Substitutions in an antibody Fv modelled against a bacterial TusA family sulfurtransferase

Target, a bacterial sulfurtransferase TusA family protein: MSELPDAHVEWDAGRLGCGEVLVMLRSRMRRLAGGQVLKVTVRDLGAPEEMPAWCRMTRRRLLRADHPDYWIEQRQEP

Starting antibody Fv: VH: EVQLVESGGGLIQPGGSLRLSCAASGFRVSHHPISWVRQAPGKGLEWVSVIDSNGSTYYADSVKGRFTISRDNSKNTLYLQMSSLRAEDTAVYYCARRFLFALMYWGQGTMVTVSS VL: DIQMTQSPFTLSASVGDRVTITCRASQSIYDFLNWYQQKPGKAPKLLIYAASILQSGVPSRFSGSESGTDFTLTISSLQPEDFATYYCQQGLSTPGTFGQGTKVEIK

Folding the sequences together gives this model.
């Protein structure tokens, strides 16, 4: 079985810093229905610390973190 | 332990220049956005500038064109180069590290006084 | 720029009182609202981020809430160590503007 869930949406954040990525991430996650998965690529060196914390803060499940890639499940009730 | 220590404040005449330093420990300055925030005596907090982890810089309109934020990753230090200083720039200057959307770690500040 | 209007400017209360401080954003900032406490001669300290999440080590008597663009910091039972100035700050966009502050004085 694949270790990774299928992503419904993929986003490569390019060279954006954490300051911009986290703000944009809220908007992009709001577009997903509950249970849908975003794969986001965040190359910023702060992402290993910031991405798990963002998921906890927003009550979204981080399915896998493998820097620079992160799989985030949209919560059932936004 | 995350620490931020500001230095370089002092008394300067209007029109003068001054460079503030913010020495960081417990993290890399290149990994998190770091801001300068100032507080005039008896007044509230005012955001001044930020350098994002990717090196992008942003400034408050009140300082744009006069202040330059920068960092030296090898010294793990942030700078604020201030020029064309005015009396209204008199304040305690803090450096603060962002985490998520909040300024979670603060230095103790350095005082800049602009007076004739 | 997003303006943050904080009220009241000064608040006097007794130990044990419930204290409420409000902050209004000039446009939607969702829940990107932070609260800071500052004591005389000290740097600000983060209390609450994302409108309602307490920072680690912050006593549970502090709470935050939101309704539209209105945000509230509540201290459920004021303690002597809570006299300080409190600031809100929007964390959505640059510049991350602060409210003007609320000084809480204990009678």

Heavy and light chain residues carry the prefixes H: and L:, and target residues carry none. Numbering is sequential along each chain. All structures and outcomes were computed, so they describe a modelled interface rather than laboratory measurements.

The site comprised two helical stretches, C18 to R26 and E49 to M57, and the loop residues R15 to G17 and D44 to G46. It offered a hydrophobic patch (L22, V23, A53, W54 and M57), acidic side chains at D44, E49 and E50, and the basic R26. In the starting design, CDR-H3 covered the patch, CDR-H1 and CDR-H2 met the loops and acidic residues, and the light chain reached R26 and M57. Each round was compared with the parent, the best design up to that point.

Round 1. H:D52P, H:R98L, H:L100P and L:F32Y together greatly reduced predicted binding. The variant could not be placed reliably on the target, so its contacts were unknown. In the parent, H:L100 lay against A53, W54 and M57 and made a backbone hydrogen bond to E50. Proline lacks an amide hydrogen and restricts loop shape, so it may have disrupted this arrangement, although any of the four substitutions could have contributed. The starting design remained the parent.

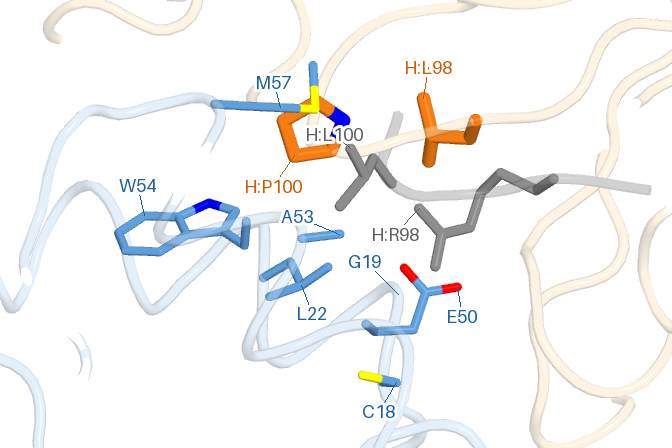
H:L100P and H:R98L near target E50, A53, W54 and M57, with old side chains in gray, new ones in orange and target residues in blue. In every panel, a dashed line is a polar contact in that particular model; a bond that most other predictions lack is treated as absent in the text.

Round 2. Predicted binding was reduced by H:S53H with L:D31W. In CDR-H2, histidine kept the serine's hydrogen bond to D44 and rested against G17, but lost the bond to the C18 backbone. In CDR-L1, tryptophan replaced a salt bridge to R26 with packing alone. H:H32 also lost its hydrogen bond to E50. The added packing apparently did not offset these polar losses, and neither substitution was kept.

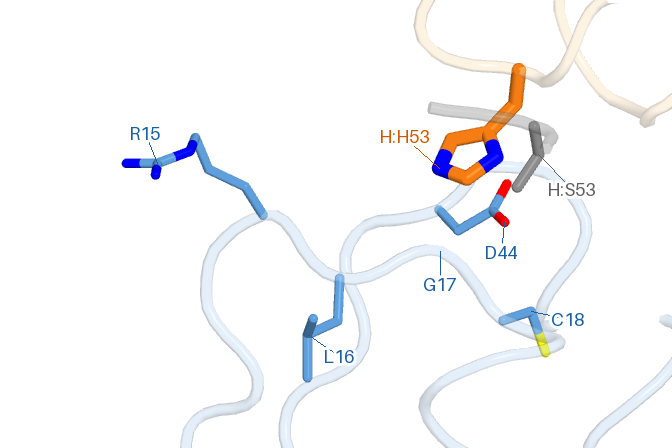
H:S53H beside target G17, C18 and D44.

Round 3. Combining H:R98N, H:F99N, H:F101W and L:G91S reduced predicted binding. H:F99 had spread across E49, E50 and A53, whereas asparagine only grazed E50. The bulkier H:W101 retained L22, W54 and M57 but no longer reached V23. Positions H:98 and L:91 had little contact before or after. Poorer coverage of the helices by CDR-H3 was a plausible cause, and the set was discarded.

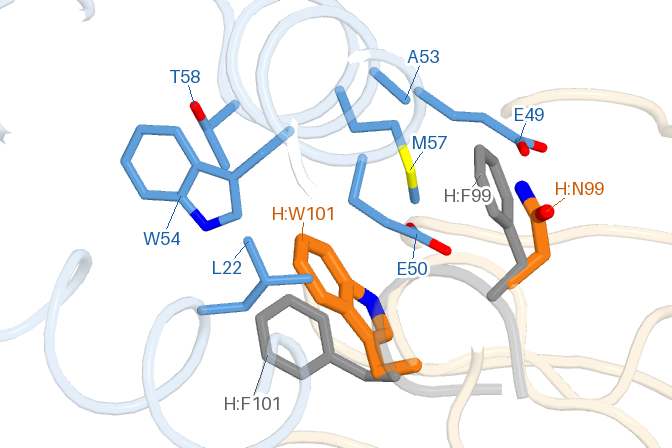
H:F101W and H:F99N with target L22, E49, E50, A53, W54 and M57.

Round 4. The pair H:H32F and L:I53H improved predicted binding. In CDR-H1, phenylalanine gave up the histidine's hydrogen bonds to E49 and E50 and instead lay against G46 and both glutamates. In CDR-L2, histidine preserved the packing on M57 and added a hydrogen bond to its backbone. Elsewhere, H:P33 and H:D52 engaged C18 and L:L92 met V23, while the salt bridge from H:R97 to E49 was lost. Broader surface contact may have outweighed the polar losses. Both substitutions entered the new parent, with their separate effects unresolved.

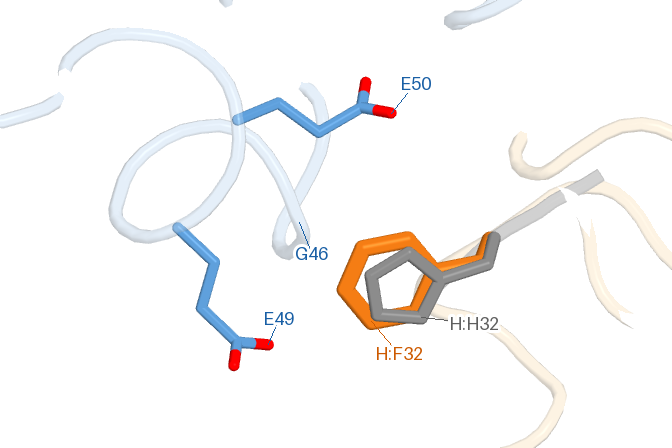
H:H32F next to target G46, E49 and E50.

Round 5. With H:F101L alone, predicted binding was greatly improved. At this CDR-H3 position, phenylalanine had touched L22, V23 and M57. Leucine kept L22 and V23 and exchanged M57 for G19, while H:H31 gained a backbone hydrogen bond with G46. Glycine leaves the helix surface open to close approach, and the smaller side chain probably fitted there better than an aromatic ring. Some packing by H:F32, H:P33 and H:D52 was lost, but the variant became the parent.

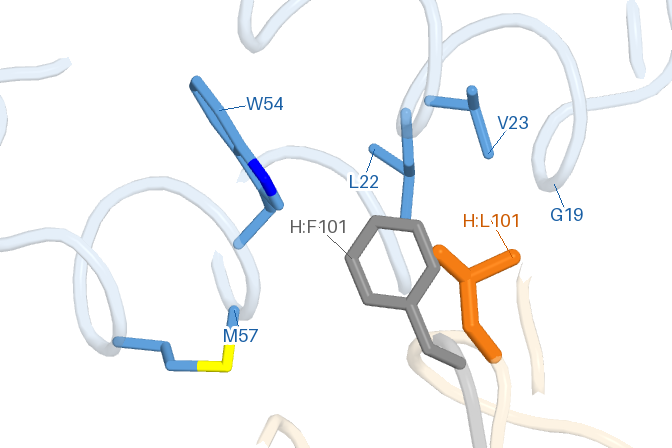
H:F101L among target G19, L22, V23, W54 and M57.

Round 6. H:S30T, H:L101M, L:Y30S and L:F32N led to reduced predicted binding. The CDR-L1 aromatics L:Y30 and L:F32 had both packed against R26, with L:F32 also covering V23, and neither small polar replacement held a steady contact. H:M101 kept G19 and L22 but lost V23, and H:T30 only brushed L45. Aromatic rings pack well along arginine, so their removal was a likely contributor. The parent was retained.

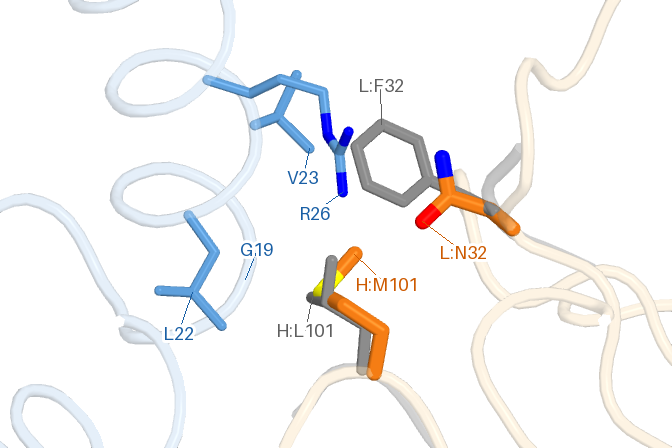
H:L101M and L:F32N with target G19, L22, V23 and R26.

Round 7. H:R28P left predicted binding essentially unchanged. Neither arginine nor proline at this CDR-H1 position made lasting contact with the target, which was consistent with the lack of effect. The substitution was not carried forward.

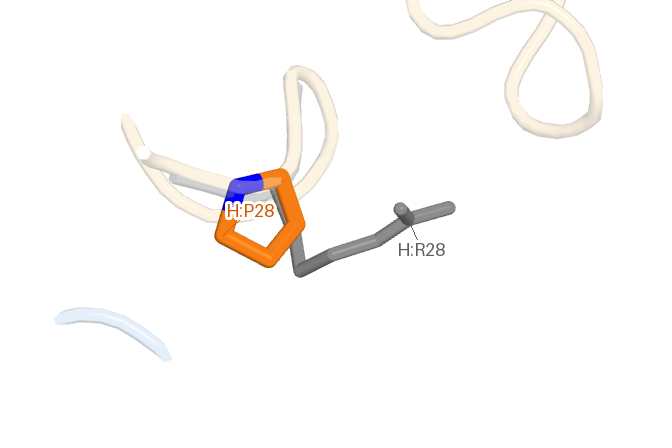
H:R28P, with no target residue close enough to be drawn.

Round 8. Predicted binding was improved by H:I34V, H:R98I, H:L101N and L:D31E together. Asparagine at H:101 gave up V23 but stayed against G19 and L22 and formed a hydrogen bond to the G19 backbone. L:D31 had by now been making only marginal contact with R26, and the longer glutamate packed against it and formed a salt bridge. H:V34 and H:I98 had no steady target contacts. H:P33 and H:D52 regained their contacts with C18 and G17. The new polar interactions offered a reasonable explanation, though no substitution was isolated. All four passed into the new parent.

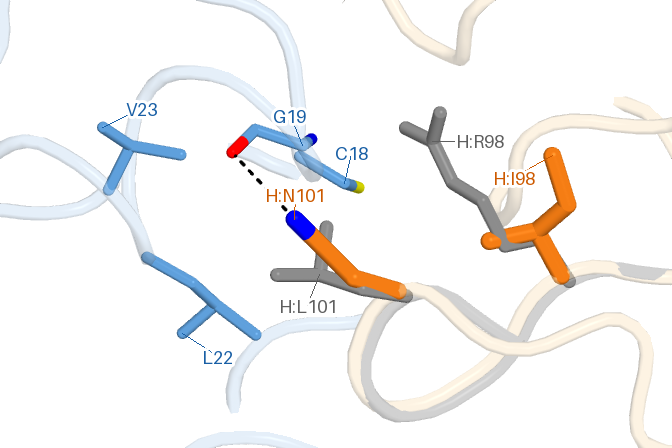
H:L101N and H:R98I near target C18, G19, L22 and V23.

Round 9. After H:N54G and L:Y30P, predicted binding was about the same. Glycine removed the asparagine's hydrogen bond to the R15 backbone and its packing on G17, and H:P33 and H:D52 also lost their hold on C18 and G17. Proline maintained the contact that tyrosine had made with R26. The contacts did not explain why these losses cost so little. The parent stayed in place.

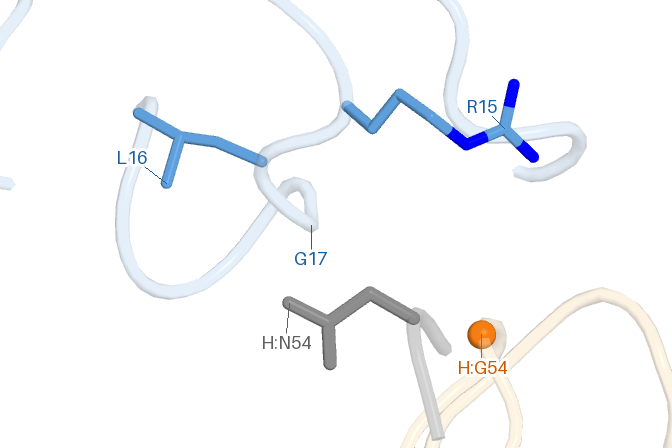
H:N54G alongside target R15, L16 and G17.

Round 10. The set H:H31L, H:D52L, H:S53K and L:Y30E greatly reduced predicted binding. No dependable binding geometry emerged. In the parent, H:H31 touched L45, H:D52 hydrogen bonded to the C18 backbone, H:S53 bonded to D44, and L:Y30 lay on R26. Leucine at H:52 could not supply a side-chain hydrogen bond, and lysine may have been too long for H:53 despite the nearby acid. These explanations remained conjecture, and the set was dropped.

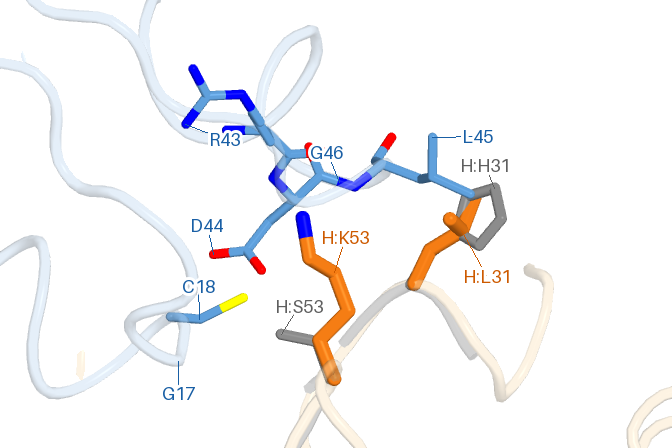
H:S53K and H:H31L, laid onto the parent's pose, near target G17, C18, D44, L45 and G46.

Round 11. L:L92A made no appreciable difference to predicted binding. Shortening this CDR-L3 side chain removed most of its contact with V23, but L:Y30 gained contact with V23 and L:F32 with L22. These neighbours may have compensated. Leucine was retained.

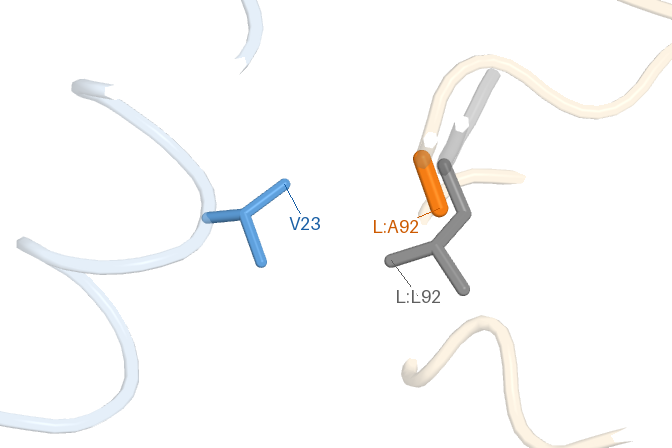
L:L92A beside target V23.

Round 12. With H:F32Y, H:Y58F, H:F99V and H:L100M, predicted binding was greatly reduced. Valine at H:99 lost the ring's packing across E49, E50 and A53, leaving only a glancing contact with E50. H:Y32 stayed on G46 and traded packing on E49 for a hydrogen bond, while H:F58 lost a slight contact with E20. H:M100 preserved the leucine's interactions and added M57. As in round 3, removal of the H:F99 ring was a leading suspect, but it was not tested alone. None of these substitutions was adopted.

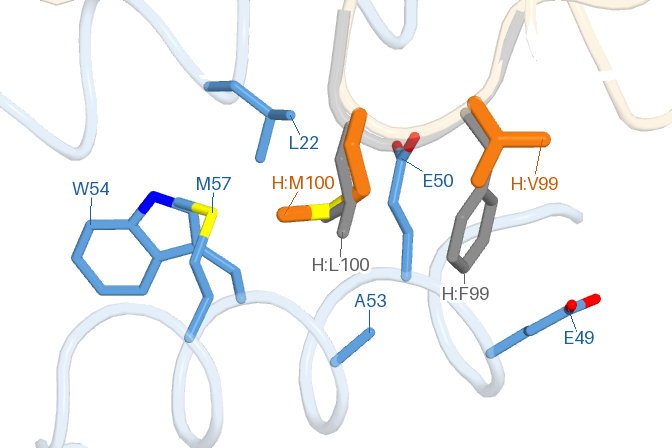
H:L100M and H:F99V facing target E49, E50, A53, W54 and M57.

Round 13. H:D52N with H:L100Y greatly reduced predicted binding. Although similar in size to aspartate, asparagine held neither G17 nor the C18 backbone. Tyrosine kept the backbone bond to E50 and extended its packing to L22 and M57. However, H:N101 lost L22, H:P33 lost C18, and H:R97 lost its salt bridge to E49, which the parent had recovered. The large ring may have displaced its neighbours, or the missing charge at H:52 may have mattered. The parent was kept.

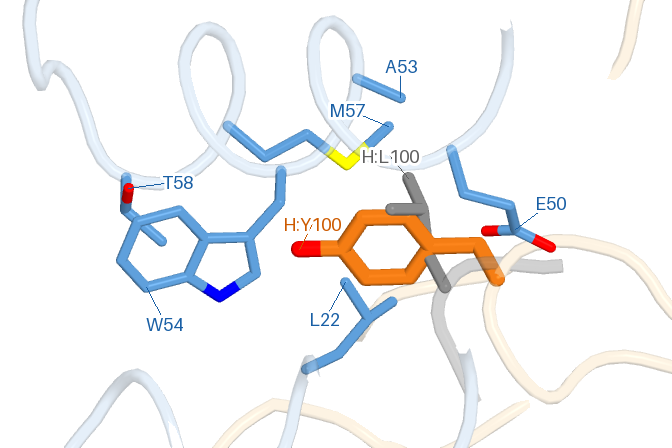
H:L100Y against target L22, E50, A53, W54 and M57.

Round 14. Predicted binding was effectively unchanged by L:E31Y. Tyrosine gave up the salt bridge but packed on R26 and M57 and hydrogen bonded to W54. L:F32 shifted from R26 to L22, and L:H53 regained its bond to the M57 backbone. The gains appeared to balance the losses, indicating that the salt bridge was replaceable. Glutamate remained in the parent.

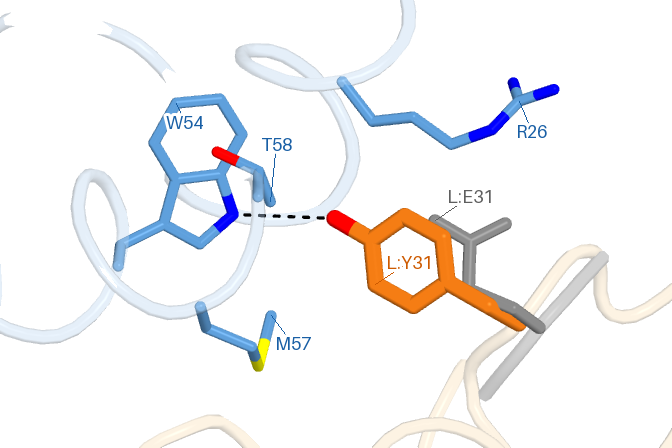
L:E31Y with target R26, W54 and M57.

Round 15. H:D52E produced no clear change in predicted binding. Glutamate lost the packing on G17 but preserved the negative charge and the hydrogen bond to the C18 backbone, suggesting that extra length was tolerated here. The substitution was not taken up.

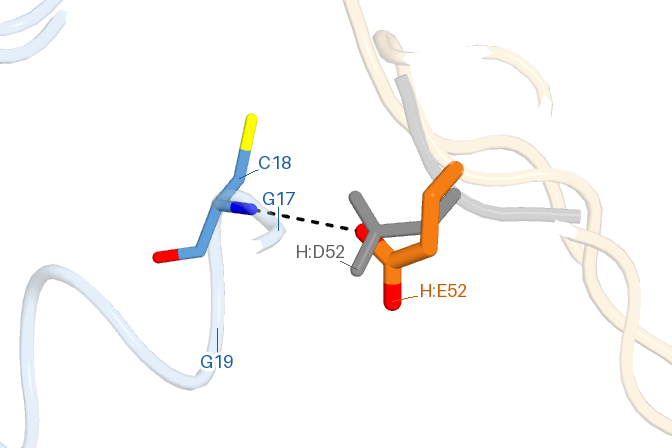
H:D52E near target G17, C18 and G19.

Round 16. With L:Y30F, predicted binding stayed about level. Phenylalanine rested on R26 as tyrosine had, so the hydroxyl appeared dispensable. The parent was not replaced.

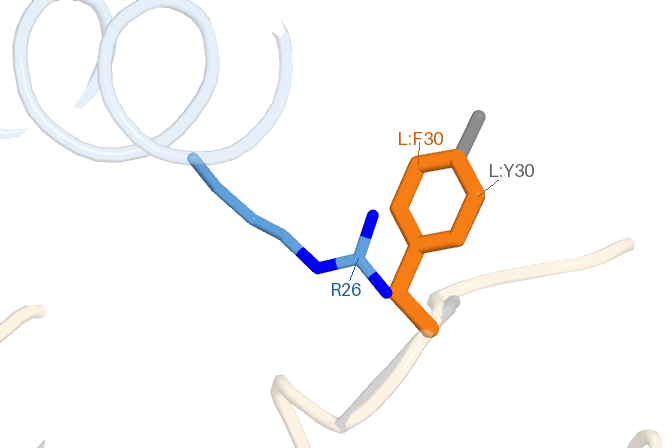
L:Y30F beside target R26.

The best design came from round 8 and differed from the start by H:H32F, H:I34V, H:R98I, H:F101N, L:D31E and L:I53H. Its predicted binding was greatly improved over the start, and its interface was modelled with confidence.

Final antibody Fv: VH: EVQLVESGGGLIQPGGSLRLSCAASGFRVSHFPVSWVRQAPGKGLEWVSVIDSNGSTYYADSVKGRFTISRDNSKNTLYLQMSSLRAEDTAVYYCARIFLNALMYWGQGTMVTVSS VL: DIQMTQSPFTLSASVGDRVTITCRASQSIYEFLNWYQQKPGKAPKLLIYAASHLQSGVPSRFSGSESGTDFTLTISSLQPEDFATYYCQQGLSTPGTFGQGTKVEIK

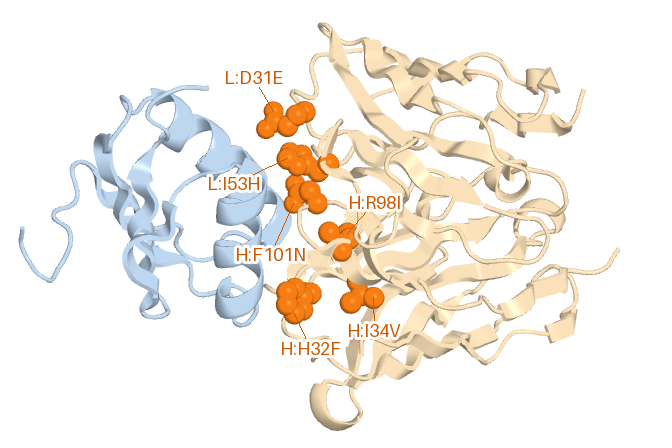
The whole final complex, with the target in pale blue, the binder in pale orange and side chains that differ from the start as orange spheres.

The predictions favored a CDR-H3 fitted closely to the two helices, with phenylalanine at H:99 across E49, E50 and A53, and leucine at H:100 on A53 and W54 with its backbone bonded to E50. At H:101 they favored a compact side chain against G19 and L22, either leucine or an asparagine bonded to the G19 backbone. Replacing phenylalanine there with leucine was the only gain traced to a single substitution.

Around this core, the favored design placed phenylalanine at H:32 on G46 and E49, arginine at H:97 opposite E49, an acidic residue at H:52 by the C18 backbone, and serine at H:53 bonded to D44. The light chain covered R26 with ring-bearing side chains at L:30 and L:32 and glutamate at L:31, where tyrosine served about equally. L:Y49, L:A50 and L:H53 covered M57. The substitutions tried at H:28, H:54 and L:92 mattered little.

The predictions disfavored variants that shrank H:F99, replaced H:L100, removed the acid at H:52, enlarged H:S53, or put small polar residues at both L:30 and L:32. Each of these was tested only alongside other substitutions, so the individual cautions remained inferences.